# Designing a minibinder for a Bacteroides DUF3783 protein

The target is a DUF3783 domain-containing protein from unclassified Bacteroides.

Target sequence: MEEVLLYNLDNEKGNRIKQLCALMKIRFKSVSRVDYLEPIGAIAGIKGVERKNIPFEGQAFTDEMIVFKNFSDKVLEDFLRRYRQSGIEKVALKAGLTPYNIVWNSFQLRDELMREHEEMSKLEK

Starting binder: MFKSFFLIRKLFKFLYKQFKKYYKKAKGNPEKQKKARRKYHFGHTFLIELLDADPKDENLFLRFKKFVEDLFKQ

Folding the sequences together gives this model.
């Protein structure tokens, strides 16, 4: 039951990603801004992670982001390979669900990914 | 590929093993435990980025192993 959570991808690029997911029998869900304060595990339907029911109102981040739910290492590698072969423009922020980030909300995950990418750019020097 | 799969699985397992080692040493220290969890997440993100960048590099395992060792040495 592989699934991707899609952020800020309600556009032509997102449609191509959804088509790839359909070919691979991977589910997809577009995450609504009103849910950005919910634990990502709750948005993803992970057992034991409860919604807090705190609707977000206000300005949210506009970064594209993909979260991989229930991807085996093999499926993740296959998806990323097929994504590269498809010619779809890359989404910079990508994360798998882990036991440690499923309690984070979408703002916390996005901010951590931004911090991680900044650190990675320093290593490439 | 079967080789590709075993390599990828090995890299994820190595990351988790290093995390567990560091996390266990941080028992009773919430700040160090929080730091360990963030390091694990960073390693996980880095591996995803390596896979996204076409991981045919024969040195991928060595590069990631060194990255993880340095990450948890800090």
């Amino acid at each position: 039951m592989e699934e991707v959570l899609l952020y800020n991808l309600d556009n032509e690029k997102g449609n191509r990603i959804k088509q790839l997911c359909a070919l691979m029998k991977i589910r997809f869900k577009s995450v609504s801004r009103v849910d950005y304060l919910e634990p990502i595990g709750a948005i993803a339907g992970i057992k034991g992670v409860e919604r807090k029911n705190i609707p977000f109102e206000g300005q949210a981040f506009t970064d594209e982001m993909i979260v991989f739910k229930n991807f085996s290492d093999k499926v993740l590698e296959d998806f990323l390979r097929r994504y590269r072969q498809s010619g779809i423009e890359k989404v910079a922020l990508k994360a798998g669900l882990t036991p440690y980030n499923i309690v984070w909300n979408s703002f916390q995950l996005r901010d951590e990914l931004m911090r991680e990418h900044e650190e990675m750019s320093k290593l490439e020097k | 590929m079967f080789k590709s799969f075993f390599l990828i699985r090995k890299l994820f397992k190595f990351l988790y093993k290093q995390f567990k080692k560091y996390y266990k040493k941080a028992k009773g220290n919430p700040e160090k435990q929080k730091k360990a969890r963030r390091k694990y997440h960073f390693g996980h993100t880095f591996l995803i980025e390596l896979l996204d960048a076409d991981p045919k590099d024969e040195n991928l395992f060595l590069r990631f192993k060194k990255f993880v060792e340095d990450l948890f040495k800090q």

All structures and binding effects here are computed predictions, not experimental findings.

## The binder's first two helices

What does Y40W+F42S do to the starting binder? In helix 2, Y40 rests on the target's T98 and Y100, while F42 lies across its E116, E119 and M120. The mutant is predicted to weaken binding greatly. W40 keeps the same partners, but S42 only hydrogen-bonds to E116. Losing the phenyl ring's cover is a likely cause, though the mutations are not tested separately.

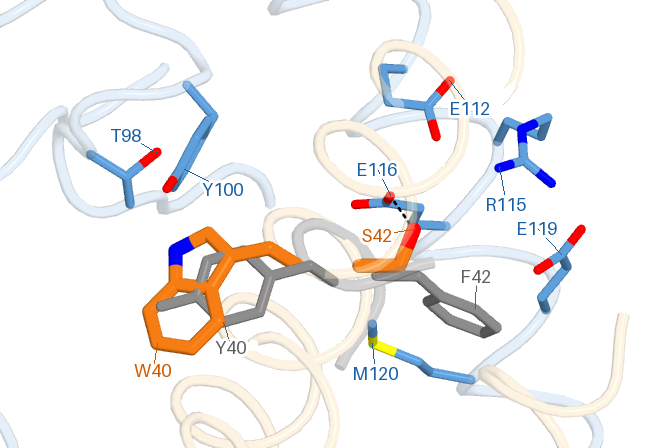
Y40W+F42S near the target's T98, Y100, E116, E119 and M120, with old side chains gray, new ones orange and target residues blue. The close-ups each come from a single predicted structure, whose polar contacts are dashed; a bond that most other predictions lack is treated as absent in the text.

How about R9F, at a helix 1 arginine that only grazes the target's D73? The result is a large predicted loss. F9 just brushes the target's E77, and the binder shifts, taking its F5 and F12 off the target's K74 and D73. A greasy ring may suit this acidic patch less well than a positive charge.

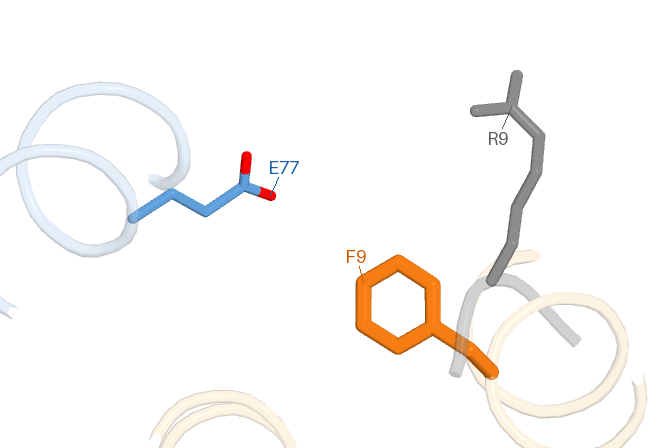
R9F beside the target's E77, with the old binder laid onto the new pose.

What follows from R37V, where the helix 2 arginine leans on the target's Y100? This is predicted to be beneficial, and the mutant becomes the best design so far. V37 keeps that contact, and the binder's Y23 joins it. A compact nonpolar side chain probably lets the neighbors settle around the target's ring.

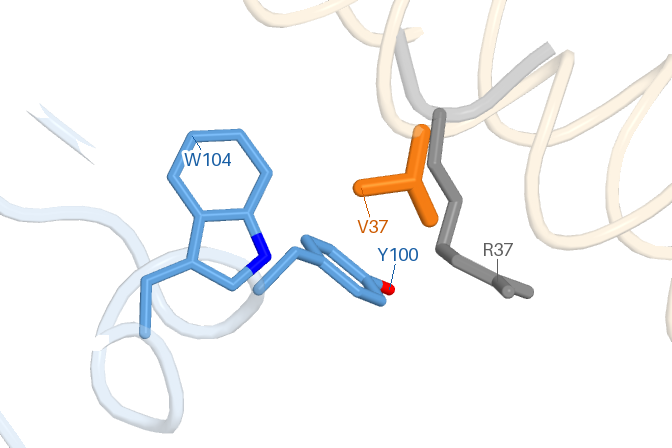
R37V with the target's Y100 and W104.

## Along helix 2

With V37 carried forward, how does F42V+L51V fare? The binder's F42 covers the target's E116, E119 and M120; L51 touches its L76, E77 and L80 and makes a backbone hydrogen bond to its R84. The pair is expected to hurt badly. V42 reaches only E116, and V51 lets go of L76. Both side chains may be too short, and their effects cannot be separated.

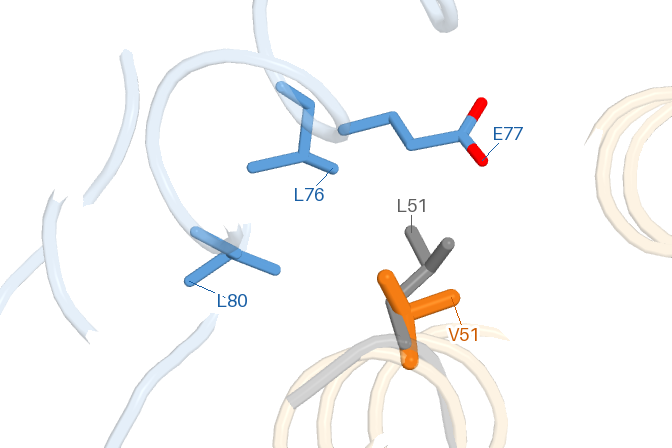
L51V with the target's L76, E77 and L80.

What about R38K+D52E, which keeps both charges? The binder's R38 forms a salt bridge with the target's E112, and D52 pairs with its K90 and K94. The mutant is predicted to be harmful. K38 touches E112 without the bridge, while E52 keeps its bridges but loses a backbone hydrogen bond to K90. Side-chain geometry seems to matter as well as charge at one or both sites.

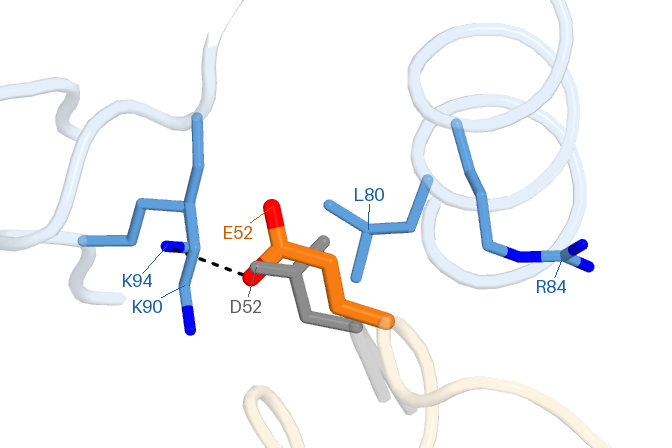
D52E among the target's L80, R84, K90 and K94.

What happens with R9N+H41Y? The binder's R9 now rests on the target's D73, while H41 hydrogen-bonds to its N101 and E116 and sits against its W104. The predicted loss is severe. No reliable bound arrangement emerges, so there are no new contacts to interpret, and either mutation could be responsible.

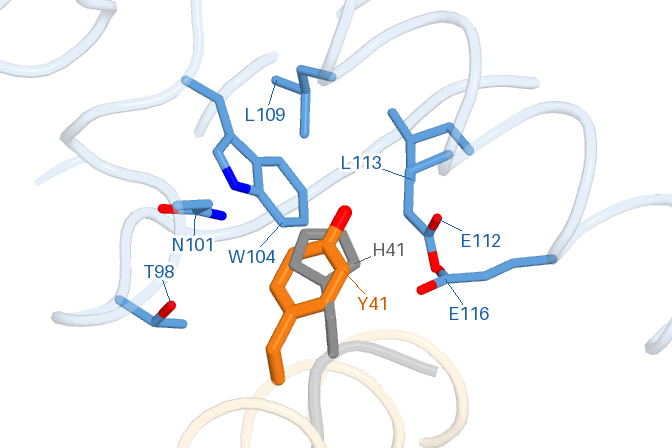
H41Y with the target's N101, W104, E116 and their neighbors.

And V37I+H41Y, which changes the valine on the target's Y100 and the histidine bonded to its N101 and E116? This is predicted to be strongly deleterious. I37 additionally reaches the target's P99, but the binder's Y23 leaves Y100. Y41 keeps the hydrogen bond to E116 and loses the one to N101. Both H41Y mutants fare poorly, suggesting that the smaller histidine bridges these polar groups better, although neither isolates it.

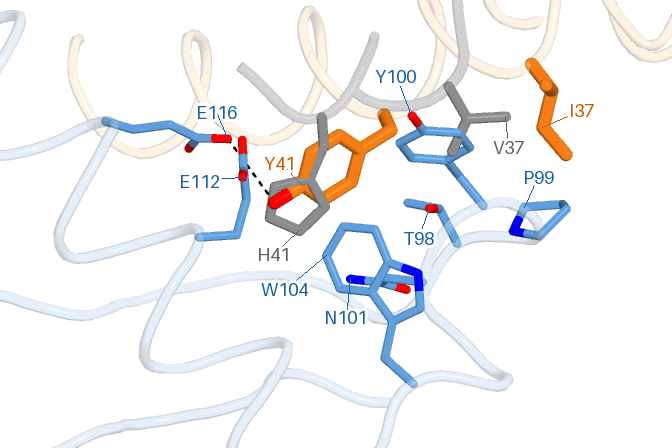
V37I+H41Y with the target's P99, Y100, N101, W104 and E116.

## Aromatic contacts

What is the effect of F19Q, at a helix 1 ring lying against the target's Y100? Binding is predicted to weaken sharply. Q19 still touches Y100, but a polar amide is probably a poor substitute for ring-to-ring packing. Farther away, the binder's D54 loses its salt bridge with the target's R84.

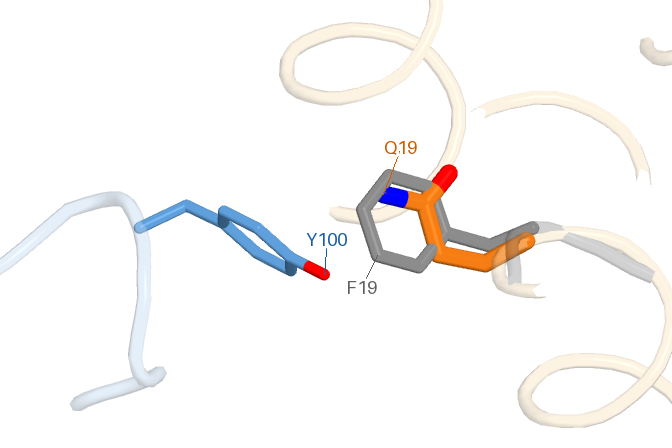
F19Q with the target's Y100.

How does F42W compare, putting a larger ring where phenylalanine spans the target's E116, E119 and M120? It is expected to hurt. W42 holds E116 and E119 but misses M120, as serine and valine did. Phenylalanine's particular shape, more than bulk alone, appears to fit here.

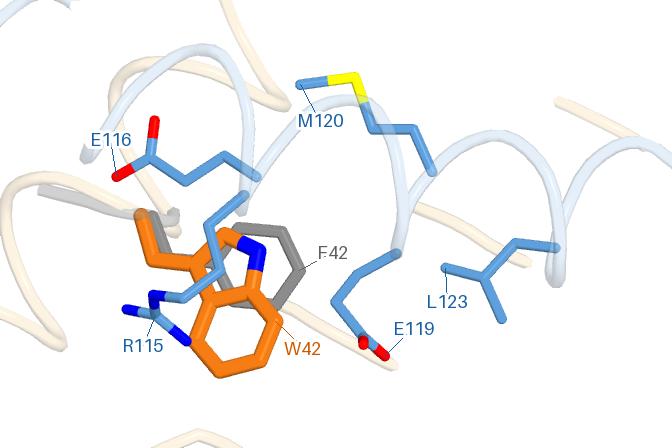
F42W with the target's E116, E119, M120 and L123.

## The acidic end of helix 2

What comes of E49K? The binder's E49 forms a salt bridge with the target's K94 and lies against its H117 and M120. The mutation is predicted to be very harmful. K49 hydrogen-bonds to H117 and stays on M120, but the bridge is gone, and a positive charge near K94 is probably repelled.

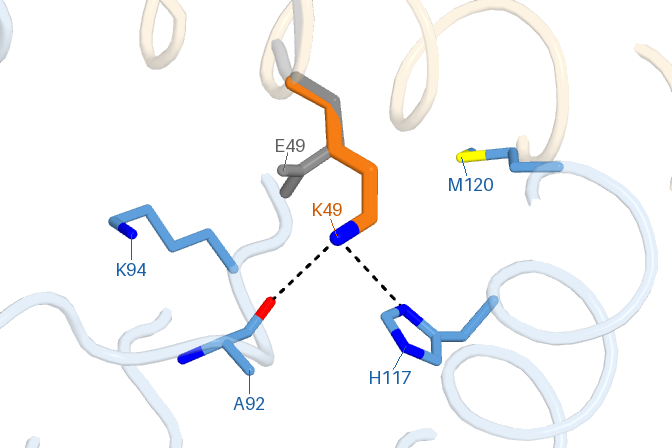
E49K with the target's K94, H117 and M120.

What does L51D+D54Y bring? The binder's L51 lies on the target's L76, E77 and L80, and D54, in the following loop, pairs with its R84. A large loss is predicted. D51 takes over the salt bridge and Y54 rests on R84, but the binder shifts, and its F5, F12 and F19 lose their usual partners. Placing an acid beside the target's leucines may be costly, though D54Y could also contribute.

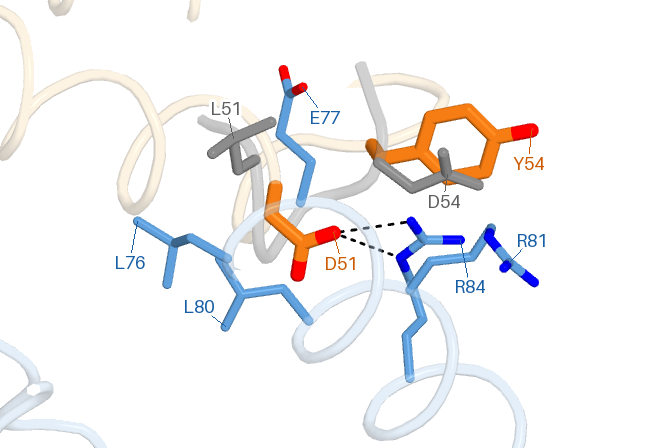
L51D+D54Y with the target's L76, E77, L80 and R84.

How does E49D behave, shortening the acid that pairs with the target's K94? It is predicted to be deleterious, though less so than lysine. D49 hydrogen-bonds to the target's H117 and touches its M120, but no longer bridges to K94. This position seems to need both glutamate's charge and its reach.

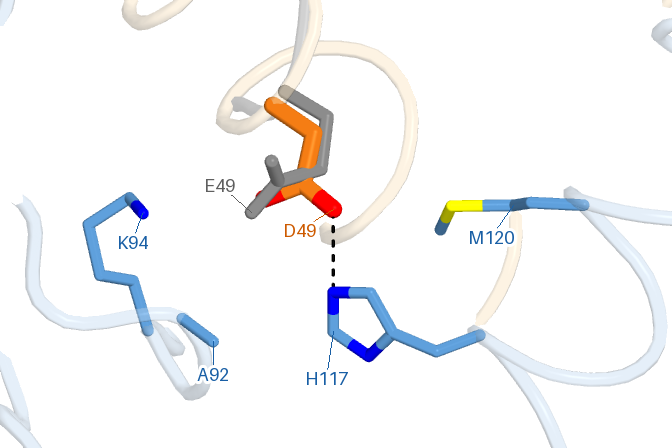
E49D with the target's K94, H117 and M120.

## Around the rim of the interface

What about F5M+R38S, where the binder's F5 touches the target's E77 and R38 pairs with its E112? The mutant is predicted to weaken binding. M5 stays on E77, while S38 offers E112 only a hydrogen bond. As with K38, the missing salt bridge is a plausible cause, but a second mutation again clouds the comparison.

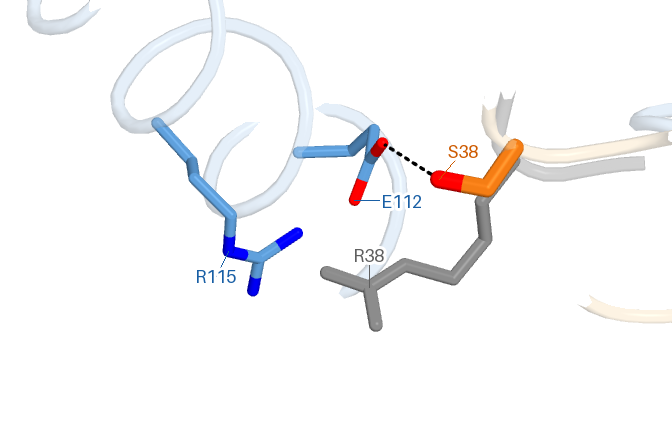
R38S with the target's E112 and R115.

What does F67I do in helix 3, where the ring meets the target's L123? It gives a predicted loss. I67 still meets L123, yet the binder's Y40 leaves the target's Y100 and its D54 leaves the target's R84. The local contact does not explain this; the ring may help position the binder's helices.

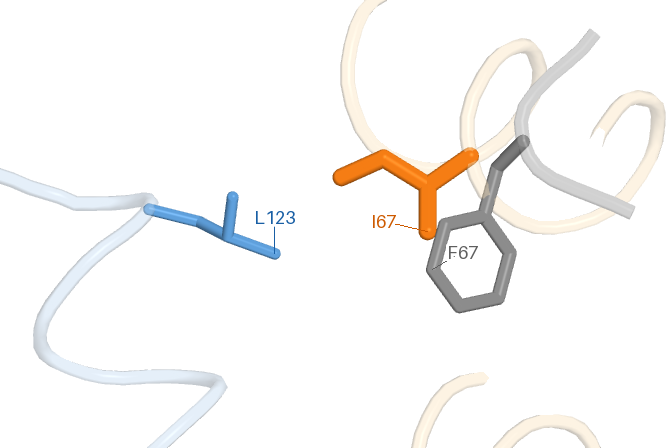
F67I with the target's L123.

How does V37N turn out, placing an amide where valine touches the target's Y100? It is expected to hurt. N37 remains in contact, but the binder's F19 and Y23 both come off Y100. As with arginine, a polar group seems to support this cluster less well than valine.

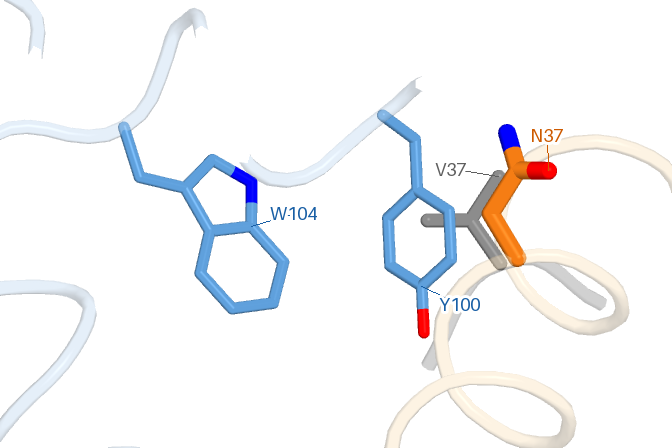
V37N with the target's Y100 and W104.

What happens with L51F+R63Q? The binder's L51 touches the target's L76, E77 and L80 and bonds through its backbone to R84, while R63 in helix 3 has no lasting target contact. The pair is predicted to strengthen binding and becomes the best design so far. F51 retains only the backbone bond, and Q63 also has no steady partner. The binder's S4 now meets the target's E77, and its I8 meets D73 and E77. Closer seating of helix 1 may help, but the mutated residues' contacts do not explain the gain, and neither can be credited alone.

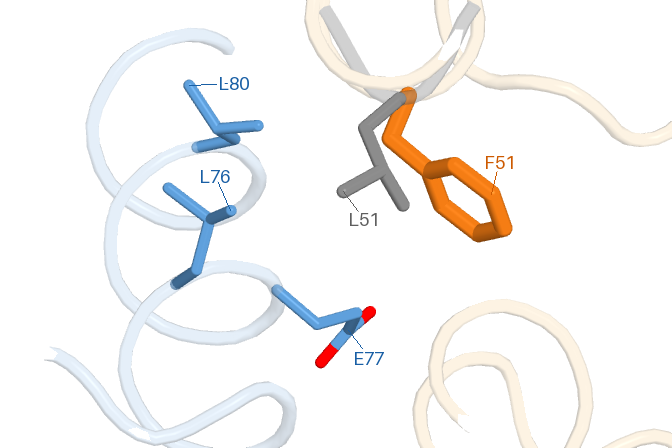
L51F with the target's L76, E77 and L80.

## The interface as a whole

The best design overall carries R37V+L51F+R63Q. It is predicted to bind better than the starting binder, with a confidently modelled interface.

Final binder: MFKSFFLIRKLFKFLYKQFKKYYKKAKGNPEKQKKAVRKYHFGHTFLIELFDADPKDENLFLQFKKFVEDLFKQ

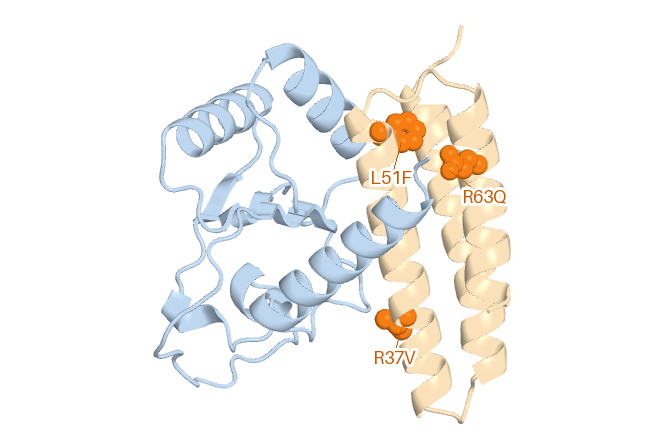
The final complex, with the target pale blue, the binder pale orange and side chains that differ from the start as orange spheres.

The predictions favor a largely nonpolar cluster around the target's Y100, made of the binder's F19, Y23, V37 and Y40. In helix 2, they favor H41 between the target's N101 and E116, and F42 reaching its M120. The binder's T45, F46 and I48 fill out this face but are untested.

Among charged residues, they favor the binder's E49 for the target's K94. With less direct evidence, they also favor R38 for the target's E112, D52 for its K90 and K94, and D54 for its R84. At the edges, they prefer the binder's R9 near the target's D73 and F67 against its L123, with F51 supported only together with Q63.

The predictions argue against polar residues at binder positions 19 and 37, a ring at 9, a smaller or larger side chain at 42, and a shorter or oppositely charged one at 49. Tyrosine at 41 and valine or aspartate at 51 also look unfavorable, though they appear only in double mutants.